Biochemist: The target is a colicin/pyocin immunity protein from Actinomycetes: MGAVQLSRTEAVALVQRIMDADYATEDEADGWLDRLDRALACPSGHVCDLIYWPPERELSADEVVEQAWAYRPIAL

The starting nanobody, numbered sequentially rather than by an antibody scheme, is: QVQLQESGGGLVQAGGSLRLSCTASGRTFSPPVMGWFRQAPGKEREFVATVRMRSGRTDYADSVKGRFTISRDNAKNTVYLQMNSLKPEDTAVYYCAAGGFRLGRTEEDYKYWGQGTQVTVSS

Computed backbone of the complex, before any changes:
């Protein structure tokens, strides 16, 4: 829970930047997705899947973080 | 769920050209990376070409460099493979693939796959 981790608000902002294509390079966005997966205790690629390949409908940035942060113990 | 639909395959004489298309559906955002693989009879599926859908940055297998050109229309979630100077050894089922932001050359880099379209190059 240190300052190195992302807060919920910071995670939502970062997801929104990815959705808005607000990054200089795709490598930068890939790094942000990796950071999000780790901060939200998700398997590698999970946040990317929620953004780009949602199973039902497109999600808002807040919904992406909510589904990734779902009420359960940290799995990894 | 994302679905990929290939088109444009067919029979062509050696030295000829073909243009493949693949459209991703089931979402409003482009997949970050789309690419093409191929599988000839009795061989493992091999990498052909890939593109970052937003920037257009590409990568190619050495065997197709200079002959094949991958391009995209990010607004239509569509990737194209222009195949020129075709050779009989290009005969294969061509598969469209979509993945994350890594511009990868291996099957592991891609999450979703199309059904494939047959390309046959006659001598």
């Amino acid at each position: 829970m240190g300052a190195v981790q992302l807060s919920r608000t910071e995670a939502v902002a970062l997801v929104q930047r990815i959705m808005d294509a607000d990054y200089a390079t795709e490598d930068e966005a890939d790094g942000w997705l990796d950071r999000l997966d780790r901060a939200l205790a998700c398997p590698s690629g999970h946040v990317c899947d929620l953004i780009y390949w949602p199973p039902e409908r497109e999600l808002s940035a807040d919904e992406v973080v909510e589904q990734a942060w779902a009420y359960r113990p940290i799995a990894l | 769920q994302v679905q990929l639909q290939e088109s444009g395959g067919g029979l062509v004489q050696a030295g000829g050209s073909l243009r493949l298309s693949c459209t991703a559906s089931g979402r409003t955002f482009s997949p970050p990376v789309m690419g093409w693989f191929r599988q000839a009879p009795g061989k493992e599926r091999e990498f052909v070409a890939t593109v970052r859908m937003r920037s257009g940055r590409t990568d190619y297998a050495d065997s197709v460099k200079g002959r094949f050109t991958i391009s995209r229309d990010n607004a239509k979630n569509t990737v194209y493979l222009q195949m020129n100077s075709l050779k009989p050894e290009d005969t294969a089922v061509y598969y469209c693939a979509a993945g994350g932001f890594r511009l990868g050359r291996t099957e592991e880099d891609y999450k979703y796959w199309g059904q494939g379209t047959q390309v046959t190059v006659s001598s």

What is the site like?

Structural biologist: Target helices supply hydrophobic Ile18, Met19, Leu33, Ile51 and Tyr52, plus acidic Glu26, Asp30 and Asp49. Its loops add Tyr23, Trp53 and Glu58. The starting nanobody has no reliable placement on it. Every structure and outcome here is computed, with no binding measurements behind it.

Biochemist: Will the target be bound less tightly after the binder swaps Phe29→Leu/Arg57→Asn?

Structural biologist: No, more tightly, by prediction. A credible complex appears, with Leu29 in CDR1 against target Ile51 and Tyr52, suitably greasy partners. Asn57 in CDR2 makes no lasting contact. This becomes the working design.

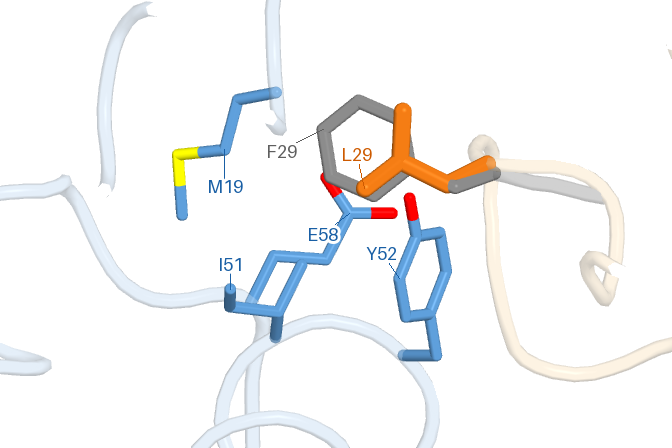
Phe29→Leu near target Met19, Ile51 and Tyr52, with the old side chain gray, the new orange and target residues blue. In every panel, a dashed line is a polar contact in that particular model; the text counts only contacts that most of the models share.

Biochemist: Does Arg54→Lys/Tyr112→Arg make it stick better?

Structural biologist: Yes, predicted binding improves greatly, and both are kept. Lys54 in CDR2 still lies against target Tyr23 but adds hydrogen bonds to the Ala21 and Tyr23 backbone and, through its own backbone, to Glu26. Position 112 in CDR3 contacts target Trp53 either way.

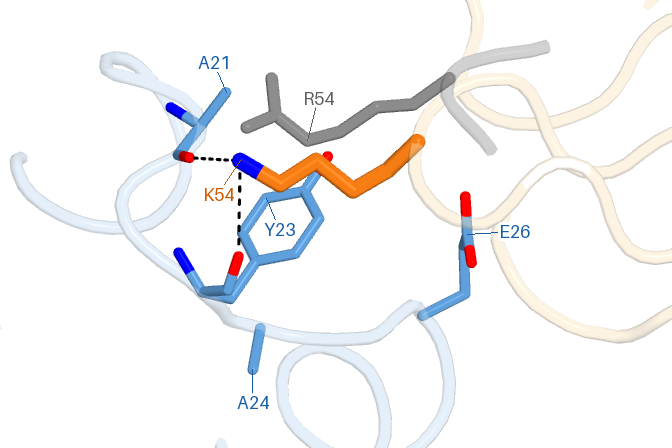
Arg54→Lys beside target Ala21, Tyr23 and Glu26.

Biochemist: With Arg27→Gln/Ser30→Val, is the complex more or less stable?

Structural biologist: About equally stable in the model, so the working design stands. In CDR1, position 27 trades a hydrogen bond to the target's Pro54 backbone for one to Tyr52's, staying against Glu58. Position 30 only grazes target Tyr52 in both forms.

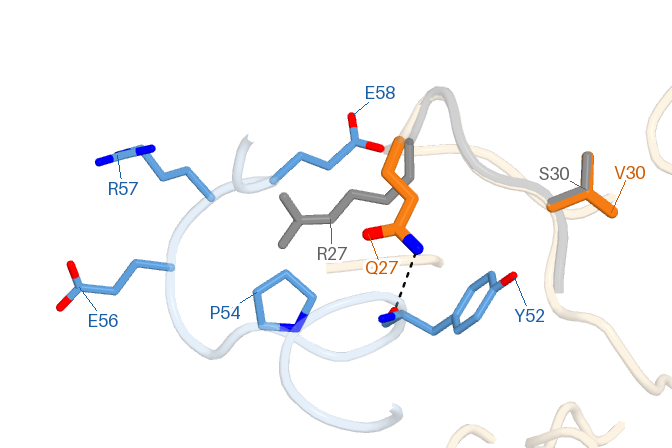
Arg27→Gln/Ser30→Val near target Tyr52, Pro54 and Glu58.

Biochemist: Is binding worse or better with Met53→Trp/Lys54→Arg?

Structural biologist: Worse, as computed. Arg54 loses the bonds to the target's Ala21 and Tyr23 backbone, suggesting lysine's compact amine fits that loop better. The binder's new Trp53, like the methionine, hardly reaches target Glu26.

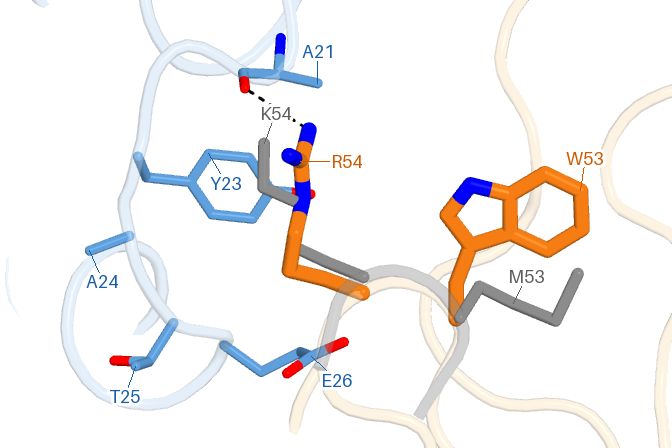
Met53→Trp/Lys54→Arg beside target Ala21, Tyr23 and Glu26.

Biochemist: Does Ser55→Gly/Phe101→Leu/Lys111→Tyr help or hurt?

Structural biologist: It hurts predicted binding badly, leaving no trustworthy pose. Ser55 in CDR2 had hydrogen-bonded to target Glu26. In CDR3, Phe101 nestled among target Ile18, Tyr23, Leu33 and Tyr52, while Lys111 formed a salt bridge with Asp49. Any of these losses could matter.

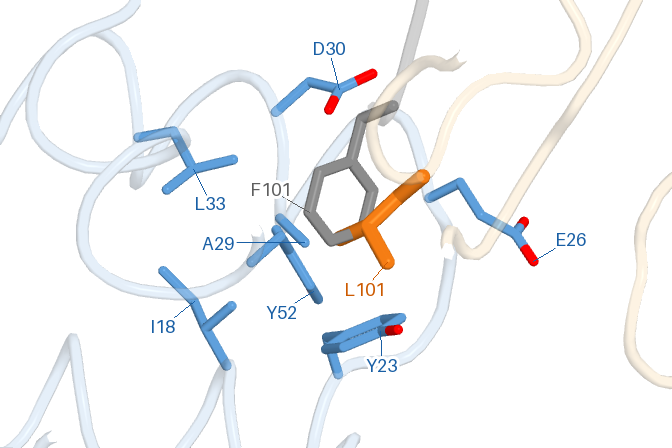
Phe101→Leu among target Ile18, Tyr23, Leu33 and Tyr52.

Biochemist: Is binding enhanced by Thr28→Ser/Phe101→Ile?

Structural biologist: No, it is predicted to diminish. Ser28 in CDR1 preserves threonine's hydrogen bonds to target Glu58, but Ile101 no longer reaches target Ile18, Tyr23 or Ala29. The smaller side chain probably underfills the pocket.

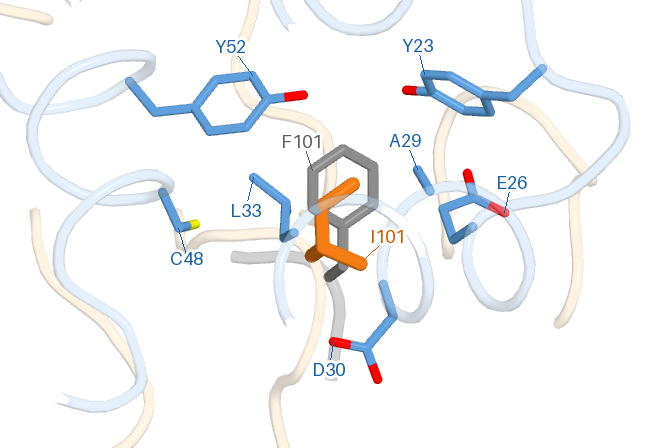
Phe101→Ile among target Tyr23, Ala29, Leu33 and Tyr52.

Biochemist: Will the grip be looser after Gly99→Trp/Phe101→Leu?

Structural biologist: Yes, the expected grip is far looser, and placement becomes uncertain. Gly99 in CDR3 only brushed target Trp53. Tryptophan may crowd that spot, though the loss of the Phe101 ring could also explain it.

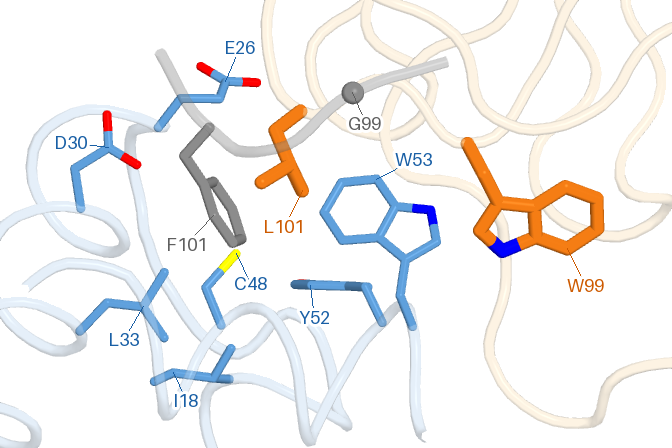
Gly99→Trp/Phe101→Leu near target Leu33, Tyr52 and Trp53.

Biochemist: Does Arg27→Gly/Leu29→Phe/Gly99→Asn improve attachment?

Structural biologist: No, modelled binding worsens. Gly27 gives up arginine's contacts with target Pro54, Arg57 and Glu58. Phe29 meets target Met19, Ile51 and Tyr52 as leucine does, but loses its backbone bond to Glu58. Asn99 remains marginal. CDR1 seems less well anchored.

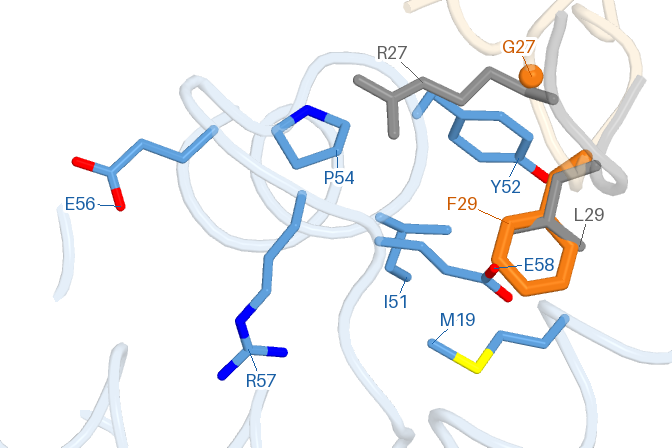
Arg27→Gly/Leu29→Phe near target Met19, Tyr52, Pro54 and Glu58.

Biochemist: Would Lys111→Pro/Arg112→Tyr make the complex more or less stable?

Structural biologist: Much less stable, the prediction says. Both positions still touch target Trp53, but proline cannot form the salt bridge to Asp49, and CDR1's hydrogen bonds rearrange. Removing positive charge near an acidic surface is a plausible cause.

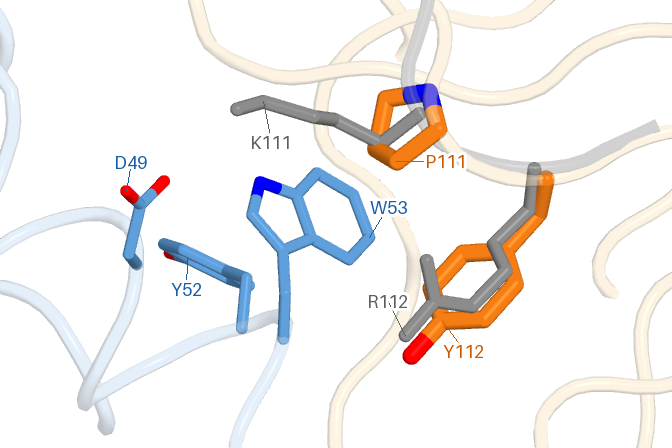
Lys111→Pro/Arg112→Tyr beside target Asp49, Tyr52 and Trp53.

Biochemist: Worse or better with Pro31→Lys/Arg112→Tyr?

Structural biologist: Far worse by computation, with no dependable pose. Pro31 in CDR1 and Arg112 both rested on target Trp53. That ring may prefer a nonpolar residue at 31, but Tyr112 is equally suspect.

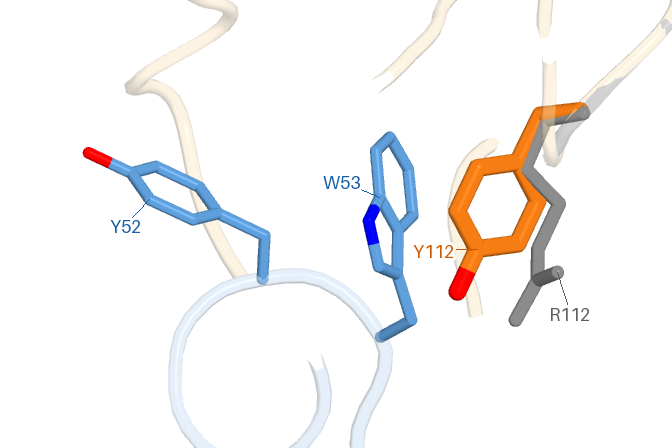
Arg112→Tyr, overlaid on the earlier pose, beside target Tyr52 and Trp53.

Biochemist: Does Gly26→Arg/Arg27→Gln/Pro31→Leu help or hurt?

Structural biologist: It helps predicted binding and gives the new working design. Leu31 keeps a nonpolar contact with target Trp53, and binder Thr28 settles against Glu58. Arg26, previously a glycine without steady contact, only skims target Glu58, as does Gln27, which loses the Pro54 bond. The contacts don't clearly explain the gain.

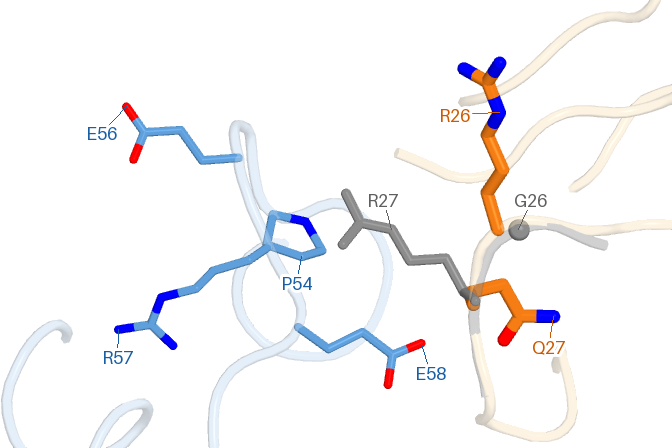
Gly26→Arg/Arg27→Gln near target Pro54, Arg57 and Glu58.

Biochemist: Does Leu31→Phe/Arg102→Asn enhance binding?

Structural biologist: No, computed binding falls sharply. Asn102 in CDR3 loses arginine's salt bridge to target Asp30. Phe31 still meets target Trp53, but binder Val2 loses touch with that ring. Lost charge, added bulk or both may be responsible.

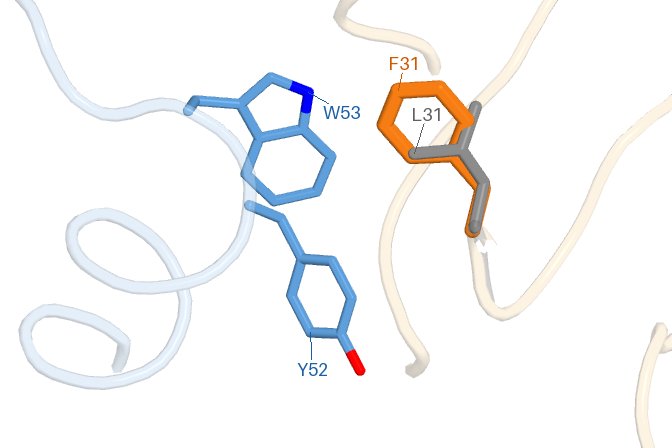
Leu31→Phe beside target Tyr52 and Trp53.

Biochemist: Is the target held less tightly after Leu31→Glu/Phe101→Arg?

Structural biologist: Yes, far less tightly in the prediction, which finds no convincing arrangement. Charges replace the hydrophobic groups against target Trp53 and in the pocket by Leu33. Burying them is probably costly, even with acids near position 101.

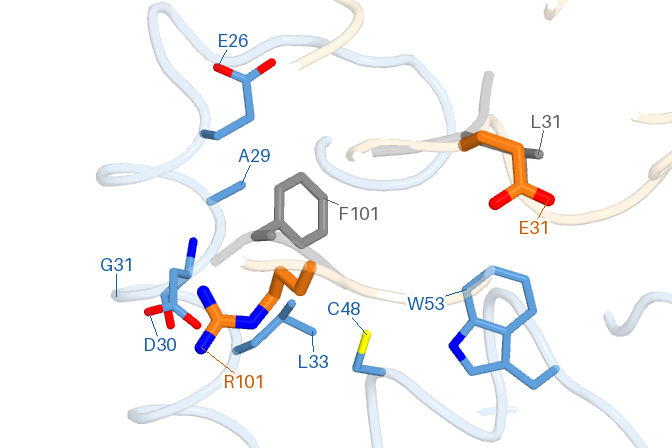
Leu31→Glu/Phe101→Arg, overlaid on the earlier pose, near target Asp30, Leu33 and Trp53.

Biochemist: Does it stick better with Gln27→Phe/Arg52→Gly?

Structural biologist: Yes, modelled binding improves, and both join the working design. Phe27 lies against target Tyr52 and Glu58, where glutamine made little contact. Gly52 in CDR2 surrenders a salt bridge to target Asp27, yet binder Phe101 gains target Cys48 and Leu103 gains Glu26. Better packing may outweigh the lost polar contacts.

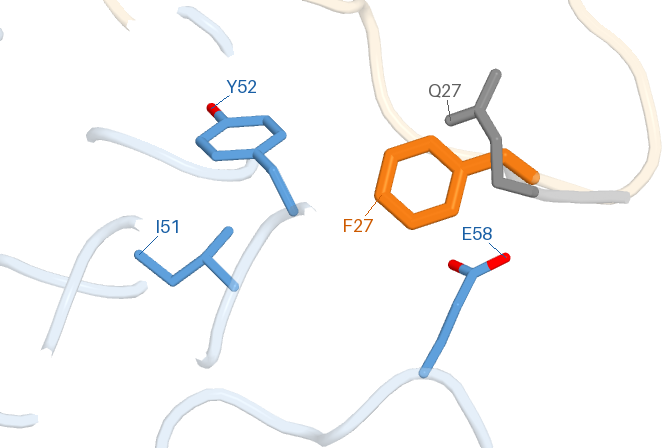
Gln27→Phe beside target Ile51, Tyr52 and Glu58.

Biochemist: More or less stable with Pro32→Tyr/Lys54→Arg/Arg112→Tyr?

Structural biologist: Much less stable, as predicted, and the pose is unresolved. Pro32 in CDR1 sat against target Tyr52, where a large ring may not fit. The other swaps undo the earlier gain from Lys54 and Arg112.

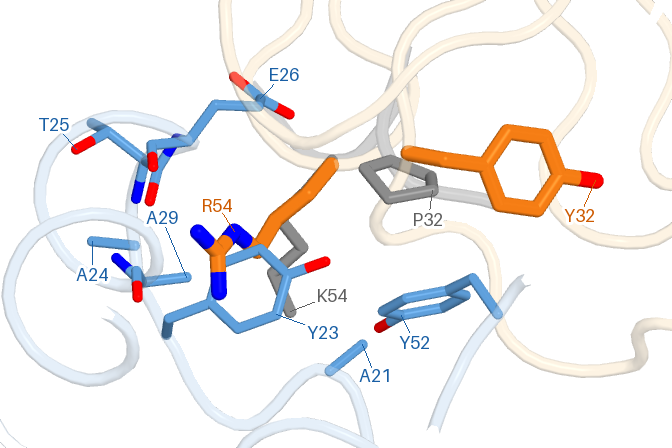
Pro32→Tyr/Lys54→Arg, overlaid on the earlier pose, near target Ala21, Tyr23 and Tyr52.

Biochemist: Is binding worse or better with Phe27→Tyr/Thr28→Tyr/Gly52→Asn?

Structural biologist: Far worse in the model, without a reliable complex. Tyr28 replaces the small hydroxyl residue that bonded target Glu58, a likely problem. Still, a hydroxyl added at 27, by target Tyr52, or a side chain at 52, by target Glu26, could contribute.

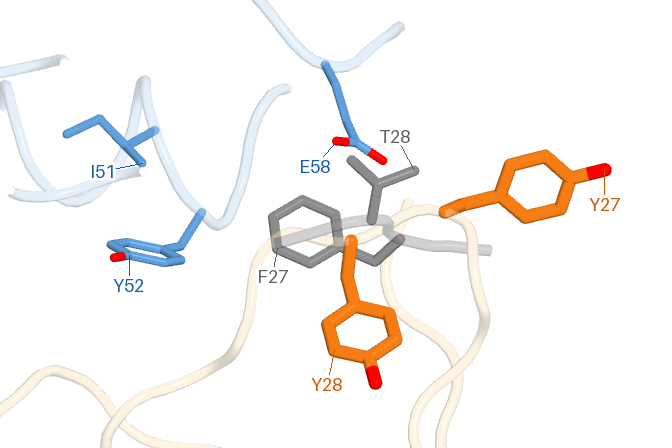
Phe27→Tyr/Thr28→Tyr, overlaid on the earlier pose, near target Ile51, Tyr52 and Glu58.

Biochemist: Which design is best overall?

Structural biologist: The one carrying Arg26, Phe27, Leu29, Leu31, Gly52, Lys54, Asn57 and Arg112. It has a confidently modelled interface and far better predicted binding than the start: QVQLQESGGGLVQAGGSLRLSCTASRFTLSLPVMGWFRQAPGKEREFVATVGMKSGNTDYADSVKGRFTISRDNAKNTVYLQMNSLKPEDTAVYYCAAGGFRLGRTEEDYKRWGQGTQVTVSS

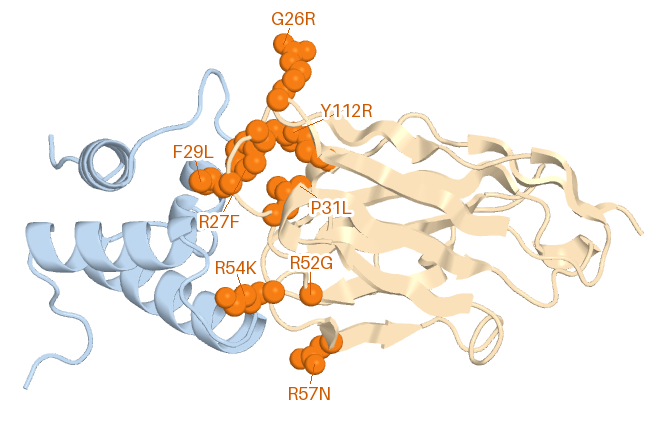
The final complex, with the target pale blue, the binder pale orange and side chains changed from the start as orange spheres.

Biochemist: So what does this target want from a binder?

Structural biologist: The predictions favor phenylalanine at 101, filling the pocket lined by target Ile18, Tyr23, Leu33 and Tyr52. They favor a nonpolar CDR1 face, with Phe27, Leu29 and Pro32 around target Tyr52 and Leu31 on Trp53. Polar anchors surround these: Thr28 to target Glu58, Lys54 to the Ala21 backbone, Ser55 to Glu26, and Lys111 to Asp49, with Arg112 against Trp53.

They argue against aliphatic or charged residues at 101, charge at 31, bulky rings at 28 or 32, arginine at 54, and removing the positive charges at 102, 111 or 112. Since swaps always come in combination, each preference remains an inference.